A nanobody against a polyhydroxyalkanoic acid system protein

The nanobody covers a patch where a helix meets a strand and its adjoining loop on a polyhydroxyalkanoic acid system protein from Gammaproteobacteria. Acidic side chains border a hydrophobic cluster of leucine, isoleucine and tryptophan.

Target sequence: MAFRISLPGVTGALAGTGLHFLTAIQIESMSTIDIRSLHTLNHDAALIAADELAQDLAQKFAIDYGWDGDVIHFERPGVHGQIEVHDQRIEIRAHLGFLLIMLKPAIEQEIVRYLREHFGCDI

Starting nanobody: QVQLQESGGGLVQAGGSLRLSCAASGGTSRFSAMGWFRQAPGKEREFVAASDLNDDSTYYADSVRGRFTISRDNAKNTVYLEMNSLKPEDTAVYYCAAMLGGNWSPASERYYVFWGQGTQVTVSS

Folding the sequences together gives this model.
């Protein structure tokens, strides 16, 4: 159910001497994707849909992936992540290295769109 | 919704042959590989053979190389295991399994997401 909102475009809007500490915290928050939601698919359909999502992400963002049980693992330099497929929920977690933080909004947008359209998630 | 149905098992004398079939349905357009595993009584399940469904590359365990052949029927989503020169140590329940996408090792059962119920093969001495 919960959807984690990234902090897009705070650059330039937060000027000031006290911002140094907040900018460091915002950079750490911006490097992490953490999406967890209920889904309405049966387990086999969820596994198939998760593979379609993983393949789409792999092609669009040049990320390798592979299965280990009901978990998809993603790997490339600067990206570590996983999709956990459960009977009634799906959990997506990723950490993006500093040089790849600019990809985060695009990756999150694709994940949210796919979950909404194909998993029946209310996010 | 995904079903893998094995058939063709049975009793055969040593030196004989059997052909196993695995018919797949439900989401098969997403399968990247299909393979066969086997489990003898009291042993862990082990890899037998696999076929990459995109380029038809084949993989075999050393214990069956040269005796077993994996093939498939593109029109029917069916994978076959032709087993020749059977030995008593080939006696096992044979399972069909399927992978989805991504990077994998054909011999590692952890990468296979869907599994059939198994078919018994018994090789008498």
């Amino acid at each position: 159910m919960a959807f984690r909102i990234s902090l897009p475009g705070v650059t330039g809007a937060l000027a000031g001497t006290g911002l140094h500490f907040l900018t460091a915290i915002q950079i750490e928050s911006m490097s992490t994707i953490d999406i967890r939601s209920l889904h309405t698919l049966n387990h086999d359909a969820a596994l198939i849909a998760a593979d379609e999502l993983a393949q789409d992400l792999a092609q669009k963002f040049a990320i390798d992936y592979g299965w280990d049980g009901d978990v998809i693992h993603f790997e490339r330099p600067g990206v570590h992540g996983q999709i956990e497929v459960h009977d009634q929920r799906i959990e997506i977690r990723a950490h993006l290295g500093f040089l790849l933080i600019m990809l985060k909004p695009a990756i999150e947008q694709e994940i949210v769109r796919y979950l909404r359209e194909h998993f029946g998630c209310d996010i | 919704q995904v079903q893998l149905q094995e058939s063709g098992g049975g009793l055969v004398q040593a030196g004989g042959s059997l052909r196993l079939s695995c018919a797949a349905s439900g989401g098969t357009s997403r399968f990247s590989a299909m393979g066969w595993f086997r489990q003898a009584p009291g042993k862990e399940r082990e890899f037998v053979a696999a076929s990459d469904l995109n380029d038809d590359s084949t993989y075999y365990a050393d214990s069956v190389r040269g005796r077993f052949t994996i093939s498939r029927d593109n029109a029917k989503n069916t994978v076959y295991l032709e087993m020749n020169s059977l030995k008593p140590e080939d006696t096992a329940v044979y399972y069909c399994a399927a992978m989805l996408g991504g990077n994998w090792s054909p011999a590692s059962e952890r990468y296979y997401v869907f599994w059939g119920q198994g078919t018994q093969v018994t090789v008498s001495s």

Structures and binding outcomes alike come from a prediction model's assessment of the interface, and none is measured. Numbering runs sequentially along each chain, without an antibody scheme. Every mutation is in the binder, and each round builds on the baseline, the best design so far.

Problem: What does p.Leu100Tyr do in CDR3?

Solution: Predicted binding is much weaker. Leu100 rests against target Leu47, Asp51 and Trp67, whereas the tyrosine variant cannot be placed reliably. A rigid, hydroxyl-tipped ring probably fits this space poorly.

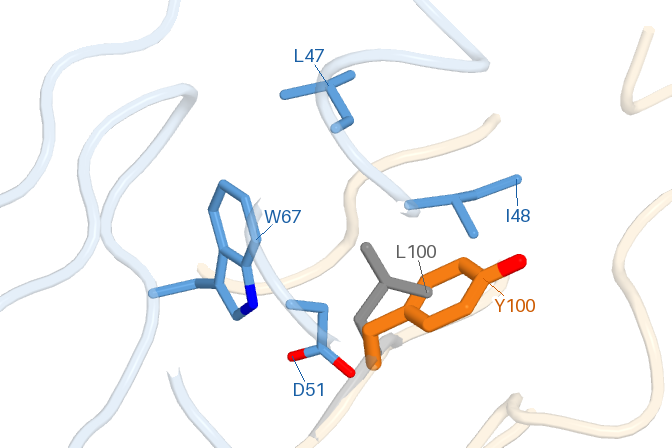
The p.Leu100Tyr variant is overlaid on the baseline pose, with the old side chain gray, the new orange, and target Leu47, Ile48, Asp51 and Trp67 blue. Dashes in these pictures mark polar contacts in a single prediction; the discussion ignores those that don't recur across predictions.

Problem: How do p.Gly27Val and p.Arg30Asn in CDR1 fare with p.Gly101Tyr and p.Phe114Asp in CDR3?

Solution: They come out far behind in the prediction, with no dependable pose. Arg30 had a salt bridge to target Asp51, and Phe114 covered target Asp44, Leu47 and Ile48. Losing a positive charge and adding a negative one plausibly suits this acidic helix badly, though no mutation is isolated.

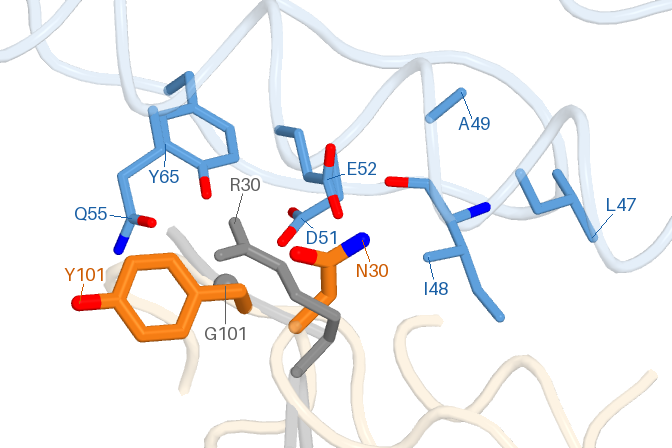
An overlay on the baseline pose shows p.Arg30Asn and p.Gly101Tyr near target Asp51, Glu52 and Gln55.

Problem: What follows from p.Gly26Phe in CDR1 plus p.Gly102Tyr, p.Arg110Phe and p.Val113Phe in CDR3?

Solution: The predicted loss is large. In the baseline, Gly102 hydrogen-bonds through its backbone to target Tyr65, and Val113 nestles against target Leu47 and Trp67. Four added rings may crowd the interface, but the variant's position is too uncertain to tell.

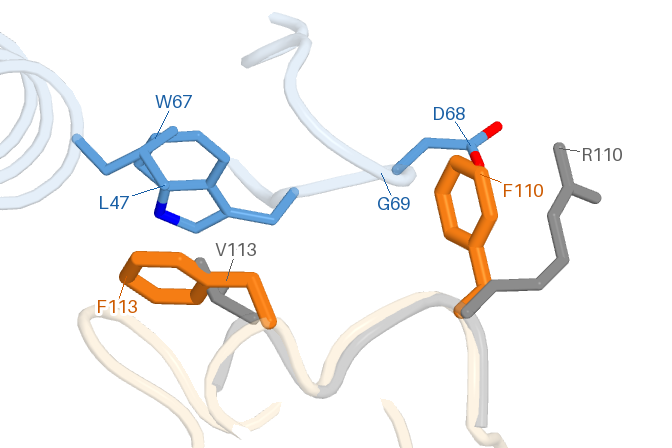
Laid onto the baseline pose, p.Arg110Phe and p.Val113Phe appear beside target Leu47, Trp67 and Asp68.

Problem: What about p.Gly101Ile with p.Tyr111Val, both in CDR3?

Solution: This pair is far less likely to bind, by the model, which finds no convincing placement. The Gly101 backbone bonded to target Asp51, and Tyr111 leaned on target Trp67. Either branching at 101 or losing the ring at 111 could be responsible.

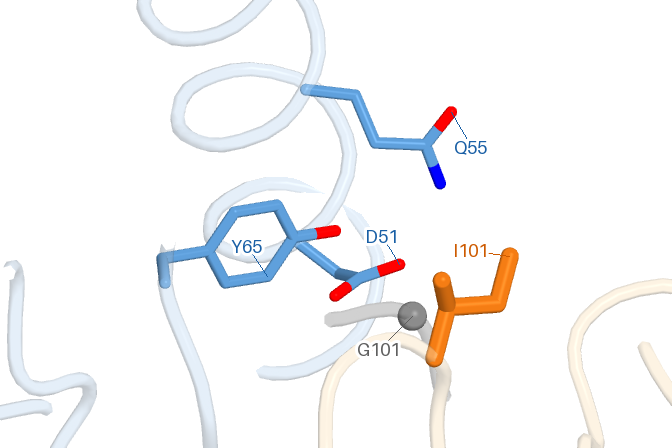
Target Asp51, Gln55 and Tyr65 are drawn around p.Gly101Ile.

Problem: How does p.Phe114Trp compare, at the end of CDR3?

Solution: It is inferior by the score. Tryptophan still covers target Asp44, Leu47 and Ile48 and adds a hydrogen bond to Asp44, while binder Arg30 gains a salt bridge to target Glu52. These contacts do not explain the loss.

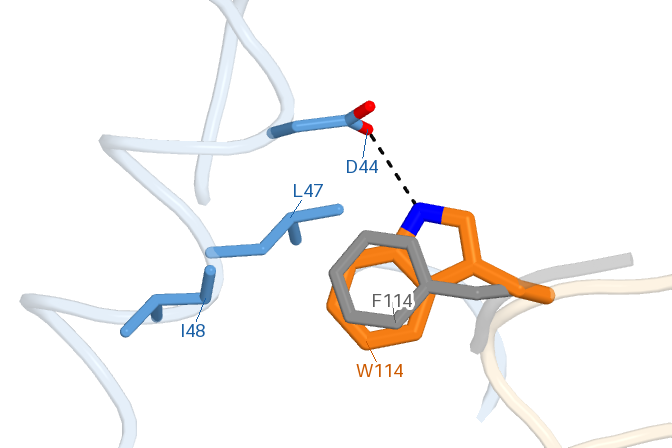
The p.Phe114Trp mutation is shown with target Asp44, Leu47 and Ile48.

Problem: What happens with p.Arg110Ser in CDR3?

Solution: Predicted binding is stronger, and this becomes the baseline. Serine gives up the salt bridge to target Asp68 but still touches that residue and keeps the backbone hydrogen bond with target Gly69. Elsewhere, binder Arg30 pairs with target Glu52, and binder Leu100 loses contact with target Leu47. An exposed salt bridge may not repay the cost of ordering a long arginine.

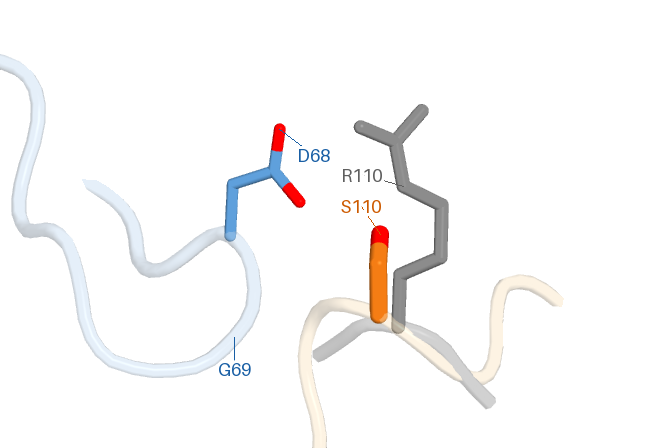
Target Asp68 and Gly69 lie beside p.Arg110Ser.

Problem: What comes of p.Asp56Gly in CDR2 with p.Ser108Val in CDR3?

Solution: They bring a predicted gain, and both are carried forward. Neither position steadily touches the target before or after, although binder Ser110 now hydrogen-bonds to target Asp68. The effect may be indirect, through loop shape or reduced negative charge, and neither mutation can be credited alone.

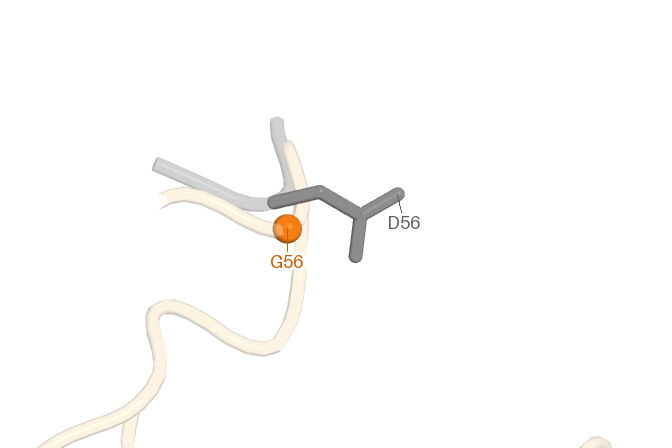
The p.Asp56Gly mutation appears with no target residue close enough to draw.

Problem: How does CDR3 respond to p.Ser105Pro with the reversal p.Ser110Arg?

Solution: The variant falls behind in the prediction. Arginine restores the salt bridge to target Asp68, but binder Gly102 and Asn103 lose their backbone bonds to target Tyr65. Position 105 makes no lasting contact either way. The result fits the earlier preference for Ser110, though proline may contribute.

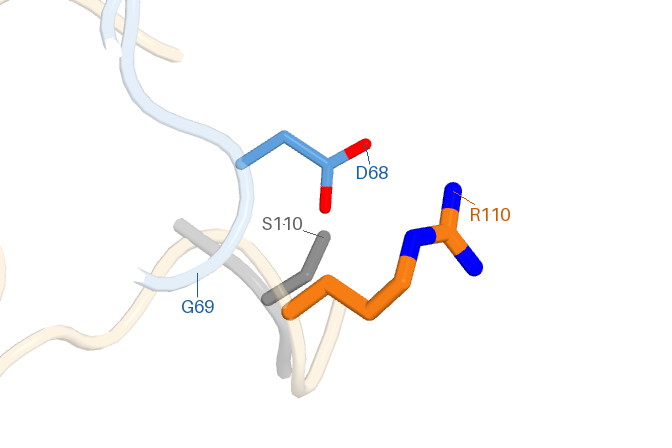
The p.Ser110Arg mutation is drawn with target Asp68 and Gly69.

Problem: What do p.Asn103Val, p.Tyr111Ala, p.Val113Ile and p.Phe114Ile do together in CDR3?

Solution: Predicted binding is far weaker, and no trustworthy pose emerges. Val113 and Phe114 had shared target Leu47. Their replacements remain hydrophobic, so shape may matter here, but the other two mutations could equally be the cause.

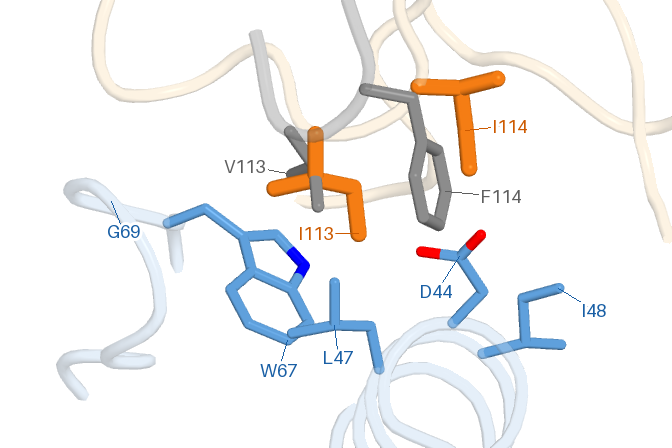
Target Asp44, Leu47, Ile48 and Trp67 accompany p.Val113Ile and p.Phe114Ile.

Problem: What is the effect of p.Gly27Gln in CDR1 with p.Met99Lys, p.Ser105Pro and p.Ala107Ile in CDR3?

Solution: This round comes out ahead in the prediction, and all four join the baseline. Gln27 lies against target Ile48, which glycine only grazed. The other three make no steady contact, yet binder Trp104 settles onto target Gly66 and Trp67, suggesting a reshaped loop. Binder Arg30 gains packing against target Asp51, while binder Val2 loses its packing against target Asp44. Individual contributions are unresolved.

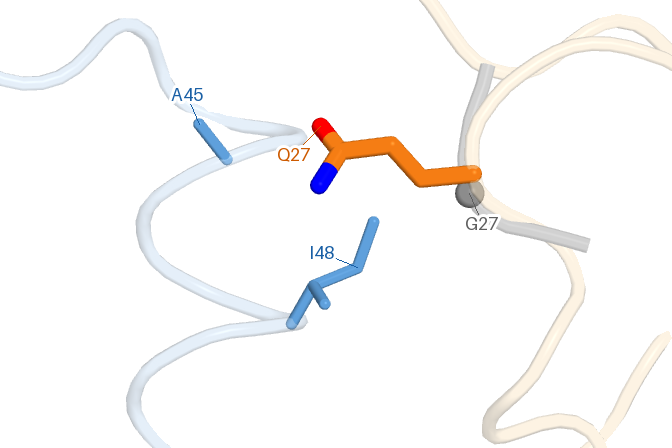
The p.Gly27Gln mutation is shown near target Ala45 and Ile48.

Problem: Where do p.Gly101Thr, p.Gly102Val, p.Tyr111Asn and p.Phe114Glu in CDR3 leave the design?

Solution: It is far inferior by the score and has no reliable placement. The glycines had made backbone bonds to target Asp51 and Tyr65. Branched residues may distort that stretch, and glutamate may be repelled by target Asp44.

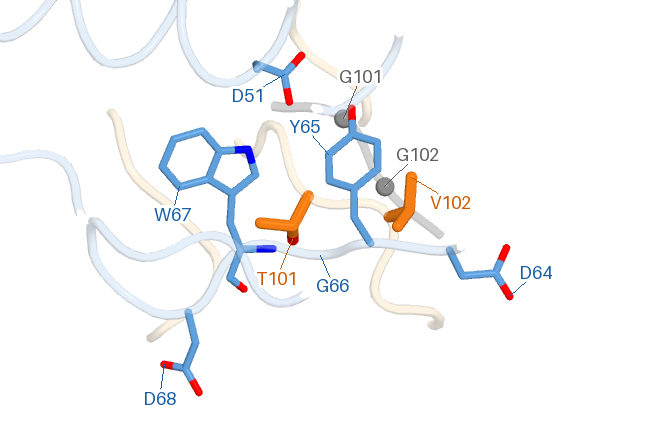
Superimposed on the baseline pose, p.Gly101Thr and p.Gly102Val sit near target Asp51, Tyr65 and Trp67.

Problem: How do p.Leu100Arg and p.Asn103Asp fare in CDR3?

Solution: They cause a large predicted loss, leaving the pose uncertain. Leu100 had contacted target Leu47, Asp51 and Trp67, while Asn103 paired backbones with target Tyr65. Burying arginine among hydrophobic groups could be costly, as could bringing aspartate to an acidic surface.

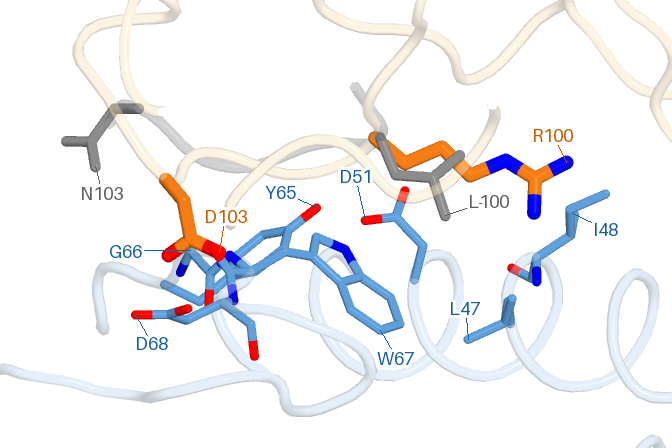
An overlay on the baseline pose places p.Leu100Arg and p.Asn103Asp by target Leu47, Asp51, Tyr65 and Trp67.

Problem: What results from p.Asn103Tyr with p.Val113Gln in CDR3?

Solution: Predicted binding is about the same, so the baseline stays. Tyr103 keeps the backbone pairing with target Tyr65 and reaches target Asp64. Gln113 retains valine's contacts with target Leu47 and Trp67 and bonds to the backbone of target Gly69. Preserving the original contacts may matter more than adding these.

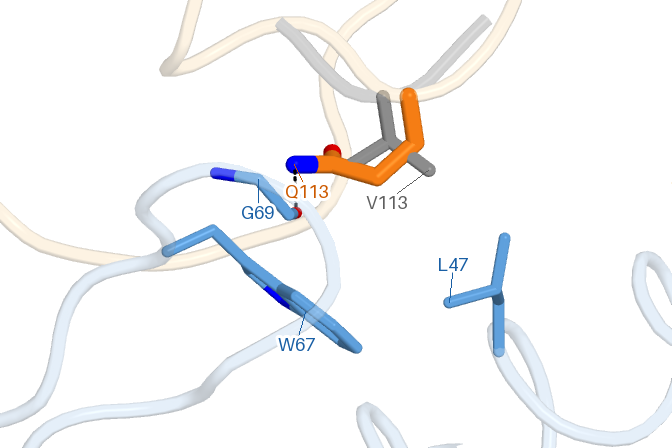
Target Leu47, Trp67 and Gly69 surround p.Val113Gln.

Problem: What does p.Gly101Leu do alone in CDR3?

Solution: By the model, the variant is much less likely to bind. Leucine touches target Gln55, but the backbone bond to target Asp51 disappears, as does the bond from binder Gly102 to target Tyr65. Binder Arg30 and Leu100 also lose some packing. A side chain here probably displaces the loop, consistent with every earlier round that replaced Gly101.

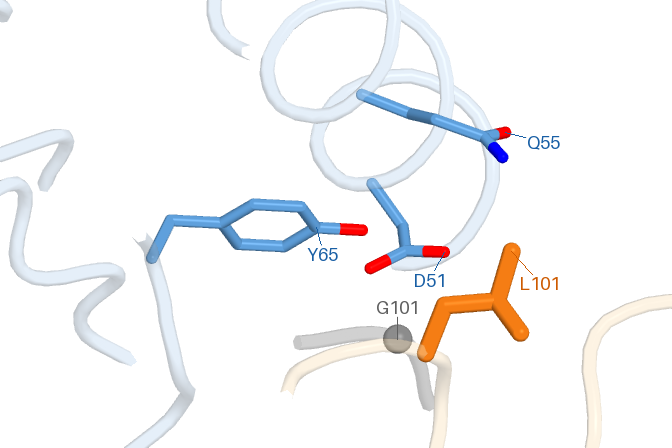
The p.Gly101Leu mutation appears with target Asp51, Gln55 and Tyr65.

Problem: How does p.Trp104Arg compare in CDR3?

Solution: It comes out about level in the prediction and is not kept. Tryptophan lay across target Gly66, Trp67 and His73. Arginine still touches target Gly66 and His73, bonds to the target Trp67 backbone and forms a salt bridge with target Asp68. Polar contacts seem to offset the lost ring.

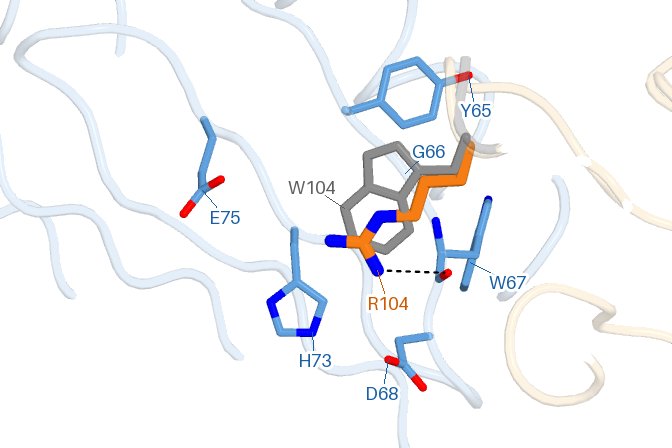
Target Gly66, Trp67, Asp68 and His73 are shown around p.Trp104Arg.

Problem: What happens with p.Leu100Met in CDR3?

Solution: There is no clear predicted gain or loss, and leucine stays. Methionine keeps the contacts with target Leu47, Asp51 and Trp67 and reaches target Ile48, which binder Arg30 stops touching. A flexible nonpolar chain apparently fits where tyrosine does not.

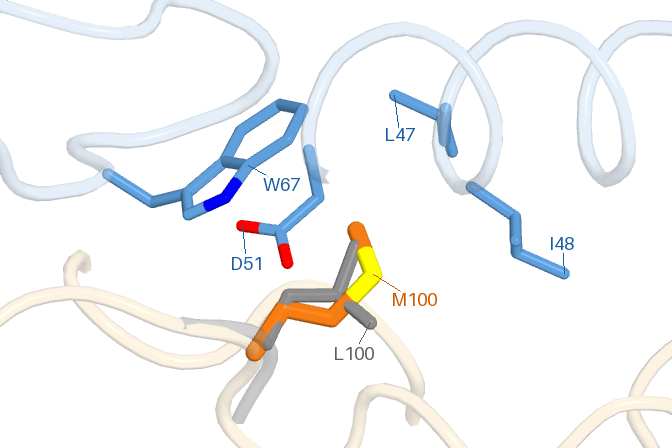
The p.Leu100Met mutation is drawn among target Leu47, Ile48, Asp51 and Trp67.

The best design carries p.Gly27Gln, p.Asp56Gly, p.Met99Lys, p.Ser105Pro, p.Ala107Ile, p.Ser108Val and p.Arg110Ser. Its predicted binding is far stronger than the starting nanobody's, and its interface is modelled with confidence.

Final sequence: QVQLQESGGGLVQAGGSLRLSCAASGQTSRFSAMGWFRQAPGKEREFVAASDLNDGSTYYADSVRGRFTISRDNAKNTVYLEMNSLKPEDTAVYYCAAKLGGNWPPIVESYYVFWGQGTQVTVSS

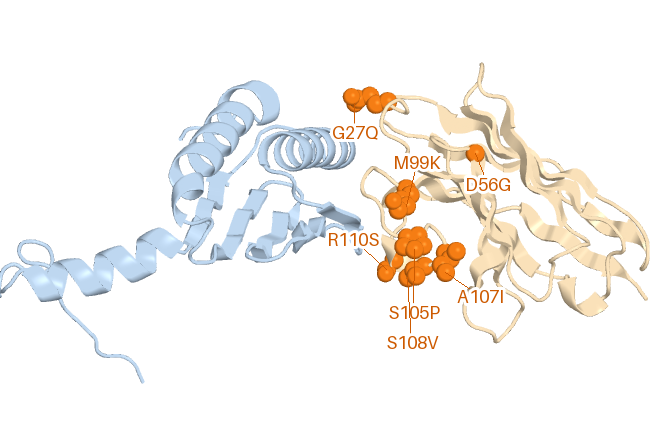
The whole final complex shows the target in pale blue and the binder in pale orange, with side chains that differ from the start as orange spheres.

The predictions favor a CDR3 that covers target Leu47, Ile48 and Trp67, using leucine or methionine at 100, valine at 113, and phenylalanine over tryptophan at 114. Glutamine at 113 is tolerated alongside Tyr103. They also favor intact backbone bonds from binder residues 101 to 103 to target Asp51 and Tyr65, with glycine at 101 and probably at 102, which is never changed alone.

Around that core, the model prefers serine to arginine at binder position 110 and accepts tryptophan or arginine at 104. Its best design keeps Arg30 paired with target Asp51 and sets Gln27 against target Ile48. The predictions argue against bulk at 101 and tyrosine at 100 and, less certainly, against charge at 100 or acids at 114. An extra hydrogen bond or salt bridge does not by itself promise a predicted gain on this surface.